The surface in question runs along the end of a helix and into the following loop of an archaeal DUF1599 domain-containing protein. It offers methionines, whose flexible side chains can mould to nonpolar partners, and loop backbone available for hydrogen bonding. The binder is a helical miniprotein of 85 residues.

Target sequence: MIKIITDEMLELVDEFTNKMNHMLEEKFPKYKDSWRDTNIGDLRTKIGEQMKGITDIMMTGYEFDREKVKRKLIHIANYCLFTYNKMDE

Starting binder: SEKKEKNEEIKAALSAVISQYEGGEISAFDFEIRGLQLIGQAKKNSELPELEKRIAEFDGYFTVSQVIDLAKLVIKELEEIDKKQ

Here is the predicted structure of the unmutated complex.
Amino acid sequence: MIKIITDEMLELVDEFTNKMNHMLEEKFPKYKDSWRDTNIGDLRTKIGEQMKGITDIMMTGYEFDREKVKRKLIHIANYCLFTYNKMDE
Amino acid sequence: SEKKEKNEEIKAALSAVISQYEGGEISAFDFEIRGLQLIGQAKKNSELPELEKRIAEFDGYFTVSQVIDLAKLVIKELEEIDKKQ
């Protein structure tokens, strides 16, 4: 069998997915399945807000907090997940 | 003055990082990090109303071309501040 995805890439995907799961679990007590009721326009706006937030962090004038940027990227990934699943509706 | 000296350093650094990127010496990612860091330093050191106006029009997307445009705007605005001194 020819392996298409390297073990290193699989580990990166697993780590990123674990971060997504952790954030979903962290948010679940408050929000539950409310994303099902969020329209796609609002999800797009939230993605844009996170992207602008990353830019603002990078413009602090000093070394920026990479972990804060990574957290915003996880927010974006989860909004993409919600948007992706709403395409099946 | 210390503000004026800092602004001269920022202008020189922005010009240098643009040249390094265009000359292939640094990656697009390294350019973005350093460029936005220097733009941020300029924002903290001086009032830059044209820069603030341009950022306010931004829809949350940055390209390398847009960072270069912002950097050049900062250089221009800092030069105009120096002329009023």
């Amino acid at each position: 069998m020819i392996k298409i995805i390297t073990d290193e890439m699989l580990e990166l995907v697993d780590e990123f997915t674990n971060k997504m799961n952790h954030m979903l679990e962290e948010k679940f007590p408050k929000y539950k399945d409310s994303w099902r009721d969020t329209n796609i326009g609002d999800l797009r706006t939230k993605i844009g807000e996170q992207m602008k937030g990353i830019t603002d962090i990078m413009m602090t004038g000093y070394e920026f907090d990479r972990e804060k940027v990574k957290r915003k990227l996880i927010h974006i990934a989860n909004y993409c997940l919600f948007t992706y699943n709403k395409m099946d509706e | 003055s210390e503000k004026k000296e800092k602004n001269e350093e920022i202008k020189a650094a922005l010009s240098a990082v643009i040249s390094q990127y265009e000359g292939g010496e640094i990656s697009a990612f390294d350019f973005e990090i350093r460029g936005l860091q220097l733009i941020g330093q300029a924002k903290k050191n001086s009032e830059l109303p044209e820069l603030e106006k341009r950022i306010a029009e931004f829809d949350g997307y940055f390209t390398v071309s847009q960072v270069i445009d912002l950097a050049k705007l900062v250089i221009k605005e800092l030069e105009e501040i120096d002329k009023k001194q």

All structures and binding effects here are computed estimates that only experiment could confirm. Substitutions are always in the binder, and each variant is made from the reference, the best design so far. The first reference is the starting binder, which has no reliably modelled position on the target.

The Leu36Val/Ile55Met/Phe62Tyr/Leu70Ile variant is predicted to be a weaker binder than the reference. The substitutions are conservative, mostly reshaping nonpolar side chains. Neither sequence settles into a dependable pose, so no contacts explain the difference, and the starting binder stays.

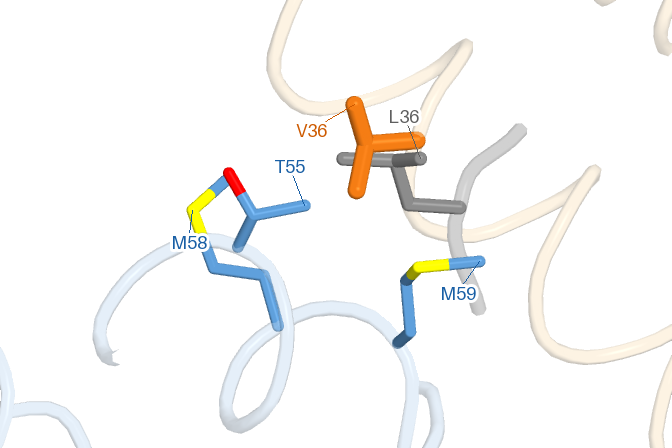
Leu36Val near target Thr55, Met58 and Met59, with the old side chain gray, the new one orange and target residues blue. Only one of the repeated predictions is pictured each time, with dashes for its possible hydrogen bonds; a bond that most other predictions lack is treated as absent in the text.

The sequence containing Lys43Arg/Lys44Asn is predicted to bind more tightly. A defined complex now appears: in the binder's second helix, Arg43 lies against target Met59 and Asn44 hydrogen-bonds to the backbone of target Thr60. A short amide suits exposed loop backbone and may help fix the binder's position, although the pair's contributions cannot be separated. This becomes the reference.

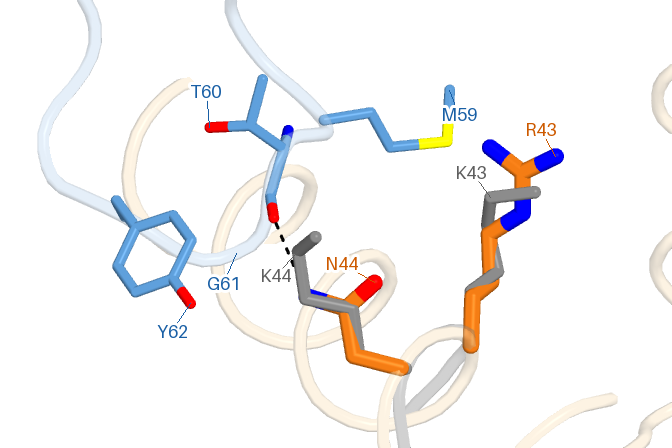
Lys44Asn and Lys43Arg beside target Met59, Thr60, Gly61 and Tyr62.

The predicted effect of Ile55Ala/Tyr61Phe is weaker binding. Ile55, in the binder's third helix, rests on target Met59, whereas alanine only grazes target Lys52. In the binder's loop, Phe61 keeps the tyrosine's contact with target Met51 and adds Ile54 and Met58. Losing the isoleucine's bulk plausibly outweighs that gain, and the variant is dropped.

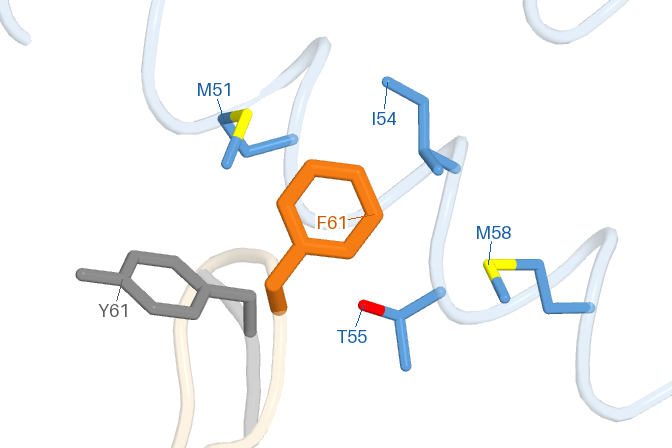
Tyr61Phe with target Met51, Ile54, Thr55 and Met58.

Built from the same reference, Arg43Lys/Asn44Gln/Tyr61Val is a much weaker binder in the prediction. The complex loses its defined pose. Glutamine carries the amide one carbon farther out, which may spoil the bond to target Thr60, but the arginine on target Met59 and the ring on target Met51 are removed too. The reference stands.

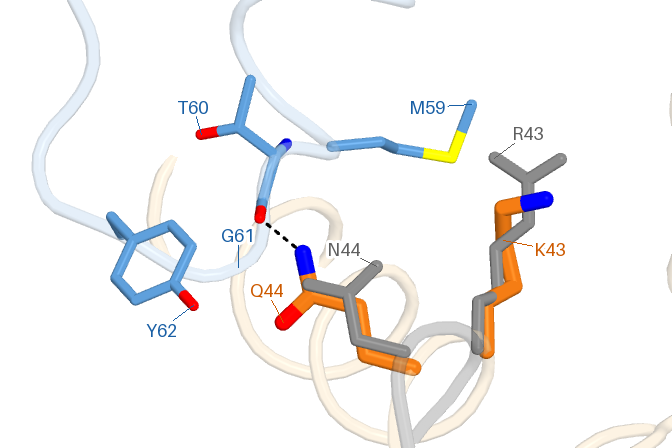
Asn44Gln and Arg43Lys near target Met59, Thr60, Gly61 and Tyr62.

With Gly40Ala/Phe62Tyr, the sequence is expected to bind far more loosely. Binder Gly40 just brushes target Met59, Thr60 and Gly61, where even a methyl group might crowd the approach. Binder Phe62 sits on target Thr55 and Met59, where an added hydroxyl might lack a partner. No reliable pose remains to test either idea, and neither substitution is kept.

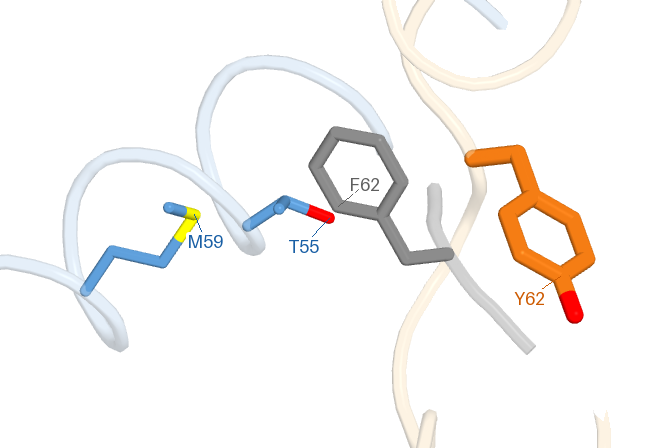
Phe62Tyr beside target Thr55 and Met59.

The computed result of Leu36Ile/Gly60Arg is a large loss of binding. In the reference, binder Leu36 contacts target Met58 and Met59, and the backbone of binder Gly60 hydrogen-bonds to target Thr55. The variant cannot be placed with confidence and is discarded. Isoleucine branches closer to the backbone than leucine, while arginine brings bulk and charge to a flexible loop position; either could disturb the fit.

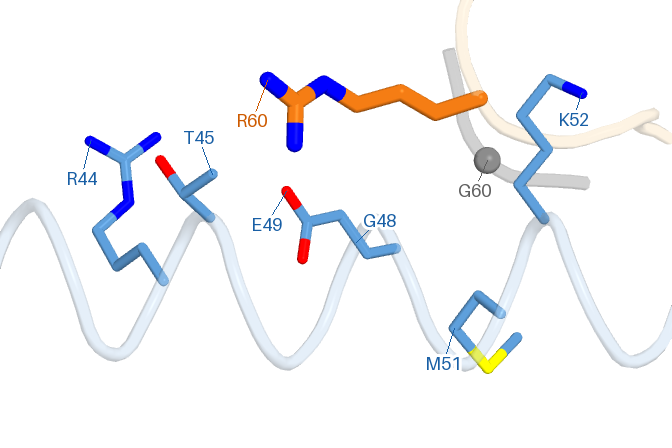
Gly60Arg with target Arg44, Thr45, Gly48, Glu49, Met51 and Lys52.

The Ile33Leu/Gln37Ser/Asn44Lys variant is computed to be much the weaker binder. It too lacks a dependable pose and is set aside. All three original residues meet the target loop: Ile33 at Phe64, Gln37 at Gly61 and Tyr62, and Asn44 at Thr60. Serine may be too short, and restoring the starting lysine removes the amide that accompanied the first defined complex.

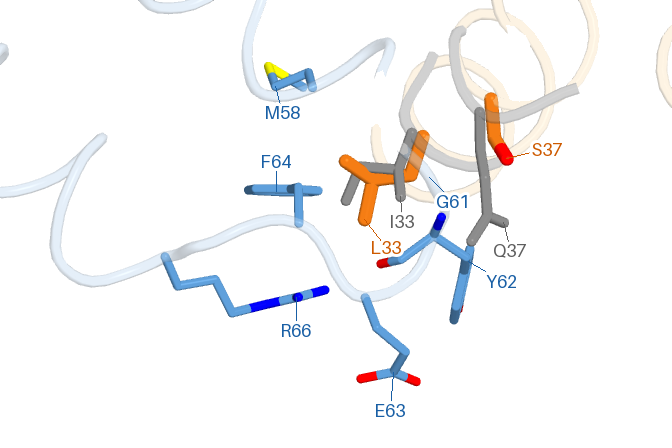
Gln37Ser and Ile33Leu near target Met58, Gly61, Tyr62, Phe64 and Arg66.

The sequence carrying Gln37Asn/Asp59Lys/Tyr61Phe binds more tightly in the model. Asn37 stays against target Gly61 and exchanges glutamine's packing on target Tyr62 for a hydrogen bond to its backbone. Binder Phe61 covers target Ile54 as well as Met51. Binder Asp59 only skims target Gly48, and the lysine makes no lasting contact. The new bond and broader nonpolar contact are plausible contributors, and all three substitutions enter the reference.

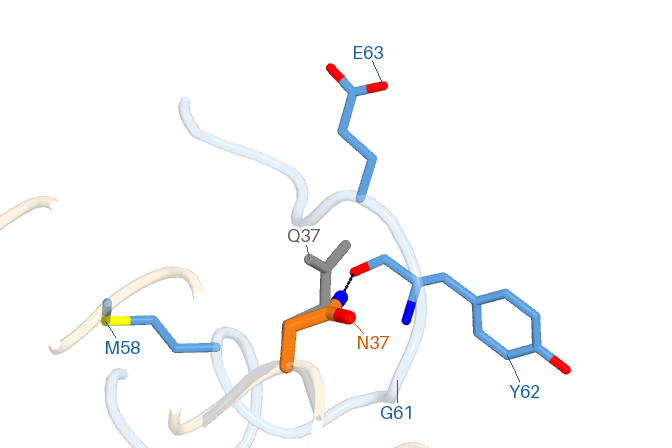
Gln37Asn beside target Met58, Gly61, Tyr62 and Glu63.

Leu36Ile/Arg43Thr/Asn44Gln is expected to weaken binding greatly. The substitutions alter the binder's contacts with target Met58, Met59 and Thr60 together, and the pose becomes uncertain. Isoleucine and threonine both branch at the beta carbon, which suits a helix less well than the residues they replace. The cause is not isolated, and the reference is unchanged.

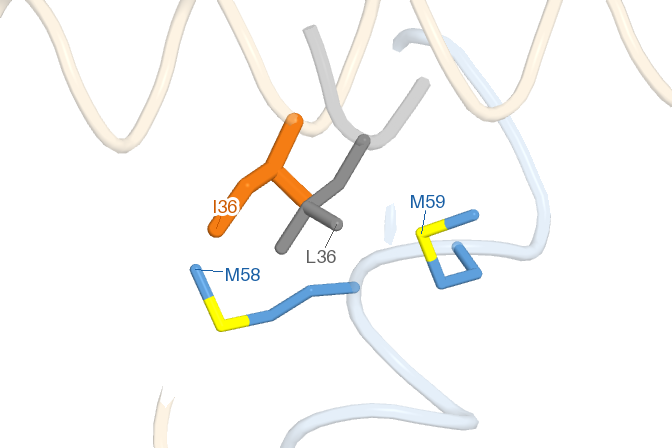
Leu36Ile with target Met58 and Met59.

The Leu36Val/Gly40Ala/Phe62Tyr variant is predicted to be a far weaker binder. It repeats a pair that failed earlier and also shortens the side chain lying on target Met58 and Met59. Again no reliable pose emerges, so valine's own effect cannot be read. Nothing is carried forward.

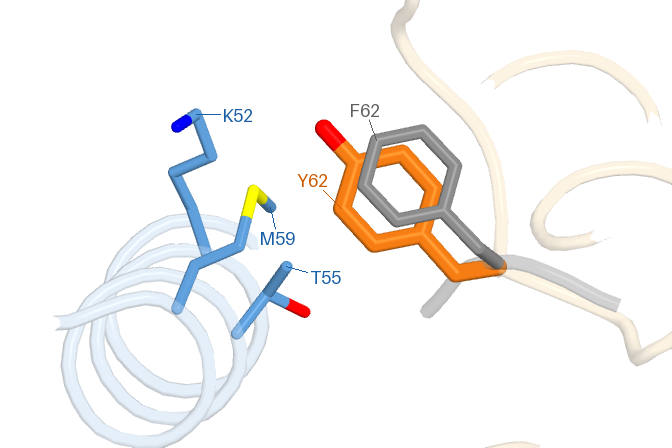
Phe62Tyr near target Lys52, Thr55 and Met59, with the variant laid onto the earlier design's pose.

The sequence containing Leu36Phe/Ile39Leu/Gln41Asn/Phe61Asp is expected to bind much more loosely. It has no settled pose and is rejected. In the reference, binder Leu36 and Ile39 share target Met59, and binder Gln41 meets target Gly61. Aspartate is a chemically likely culprit, since it puts a charge where a ring covers nonpolar target Met51 and Ile54, but any of the four may contribute.

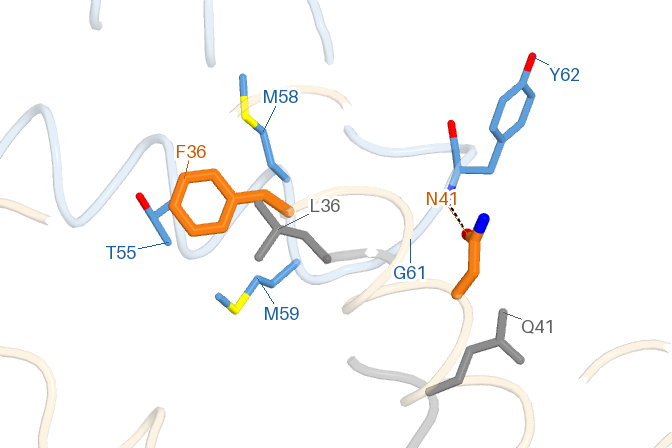
Leu36Phe and Gln41Asn near target Thr55, Met58, Met59, Gly61 and Tyr62.

The predicted effect of Phe29Trp/Ile33Leu/Phe58Asn is stronger binding. Binder Phe29 makes no steady contact, but the larger tryptophan reaches target Met58, and aromatic rings pair well with methionine. Leu33 keeps the contact with target Phe64, while binder position 58 stays out of contact. The added packing may explain the gain, even though binder Ile39 loses its hold on target Met59. This variant becomes the reference.

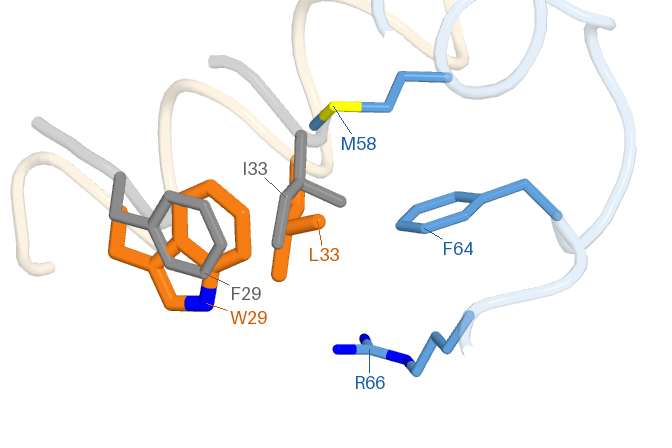
Ile33Leu and Phe29Trp with target Met58, Phe64 and Arg66.

Trp29Asn/Leu33Ile/Arg43Lys/Ala56Asp, made from this reference, is a much weaker binder by prediction. The pose survives, but Asn29 no longer engages target Met58. Elsewhere little changes: isoleucine still meets target Phe64, lysine grazes target Met59 as arginine now does, and binder position 56 makes no steady contact. This points to the tryptophan without proving its role, and the reference is retained.

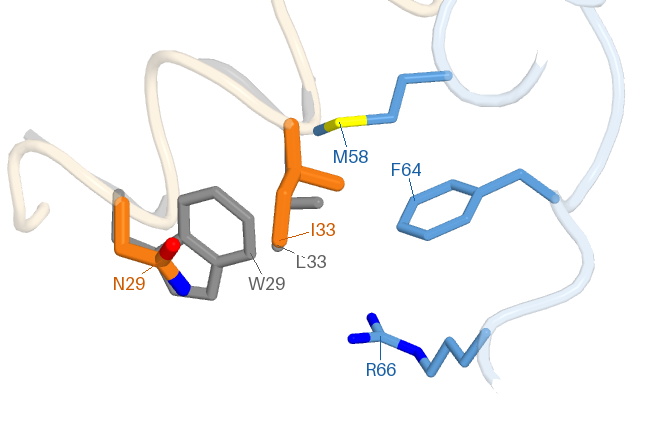
Leu33Ile and Trp29Asn with target Met58, Phe64 and Arg66.

The sequence with Leu36Val/Arg43Tyr/Gly60Val is computed to bind far more loosely. No dependable pose is found, and the variant is dropped. Valine at 36 may fall short of target Met58 and Met59. Binder Arg43 and Gly60 touch the target only lightly here, the glycine at Met51 and Thr55, but their replacements could introduce crowding or restrict the binder's loop.

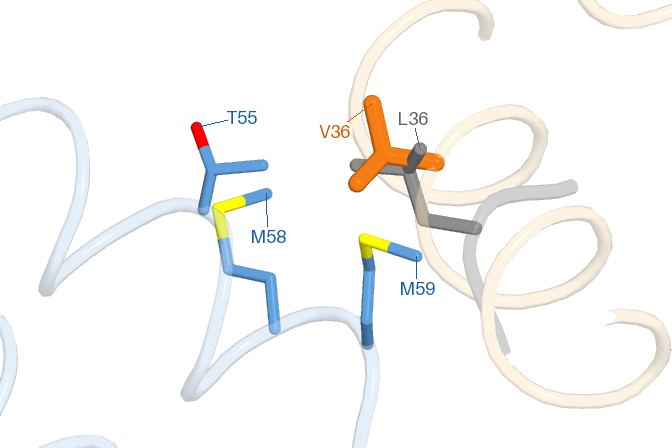
Leu36Val near target Thr55, Met58 and Met59.

Val17Ala/Phe62Leu/Leu70Ile/Leu78Ile is expected to strengthen binding. Of these binder positions, only 62 contacts the target, where leucine keeps Thr55 but gives up Met59. Binder Leu36 also leaves target Met59, while binder Ile39 returns to it and binder Gly60 regains its backbone hydrogen bond to target Thr55. The smaller leucine may let the loop reseat, or the changes in the first and fourth helices may adjust the fold. All four are carried forward.

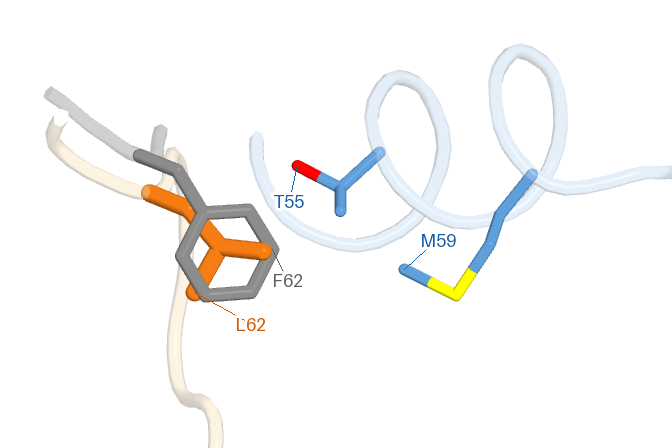
Phe62Leu beside target Thr55 and Met59.

The Leu36Phe/Lys59Asp/Gly60His variant is predicted to be much weaker than the reference. Phe36 extends the leucine's contact with target Met58 to Thr55 and Met59, but His60 loses the glycine's hydrogen bond. Binder Asn37 no longer packs against target Gly61, nor binder Leu62 against target Thr55. Binder position 59 remains marginal, near target Gly48. Added bulk seems to gain contact in one place while unseating others, and the reference stays.

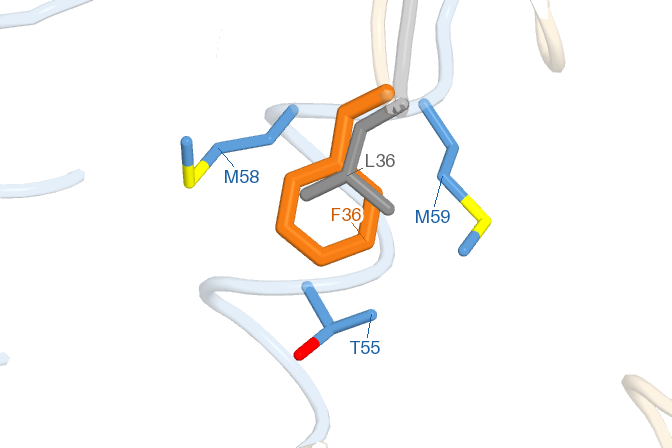
Leu36Phe with target Thr55, Met58 and Met59.

The best design overall is the reference established by Val17Ala/Phe62Leu/Leu70Ile/Leu78Ile. It also carries Phe29Trp, Ile33Leu, Gln37Asn, Lys43Arg, Lys44Asn, Phe58Asn, Asp59Lys and Tyr61Phe. It has a confidently modelled interface and is predicted to bind far better than the start.

Final binder: SEKKEKNEEIKAALSAAISQYEGGEISAWDFELRGLNLIGQARNNSELPELEKRIAENKGFLTVSQVIDIAKLVIKEIEEIDKKQ

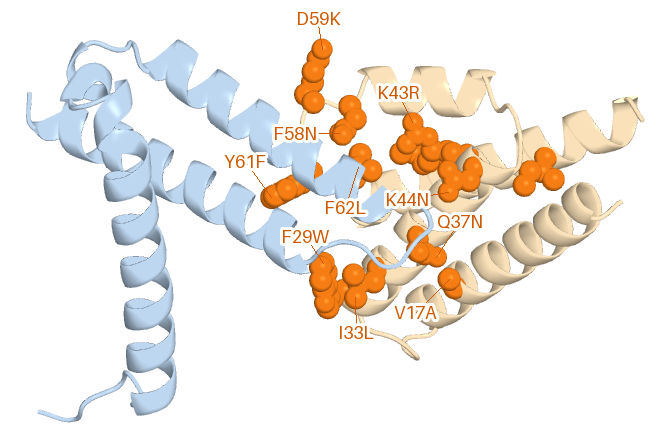
The final complex, with the target pale blue, the binder pale orange and side chains that differ from the start as orange spheres.

The predictions favor nonpolar cover for the target helix: binder Trp29 and Leu36 on Met58, binder Ile39 and Ile55 on Met59, binder Phe61 on Met51 and Ile54, and binder Leu62 on Thr55. Along the target loop they favor short amides, with binder Asn37 and Asn44 bonding to the backbone of Tyr62 and Thr60 respectively. Binder Gln41 rests on target Gly61, and binder Leu33 on target Phe64.

They also favor keeping glycine at binder positions 40 and 60, the latter bonding through its backbone to target Thr55. Every variant that replaces either glycine, Leu36 or Asn44, or introduces Tyr62, fares worse. Small or polar replacements at binder positions 29, 55 and 61 also look best avoided. Because substitutions always come in groups, these are inferred preferences, but together they describe well-fitted nonpolar side chains on the target's methionines, short amides along its loop, and little bulk where the backbones approach.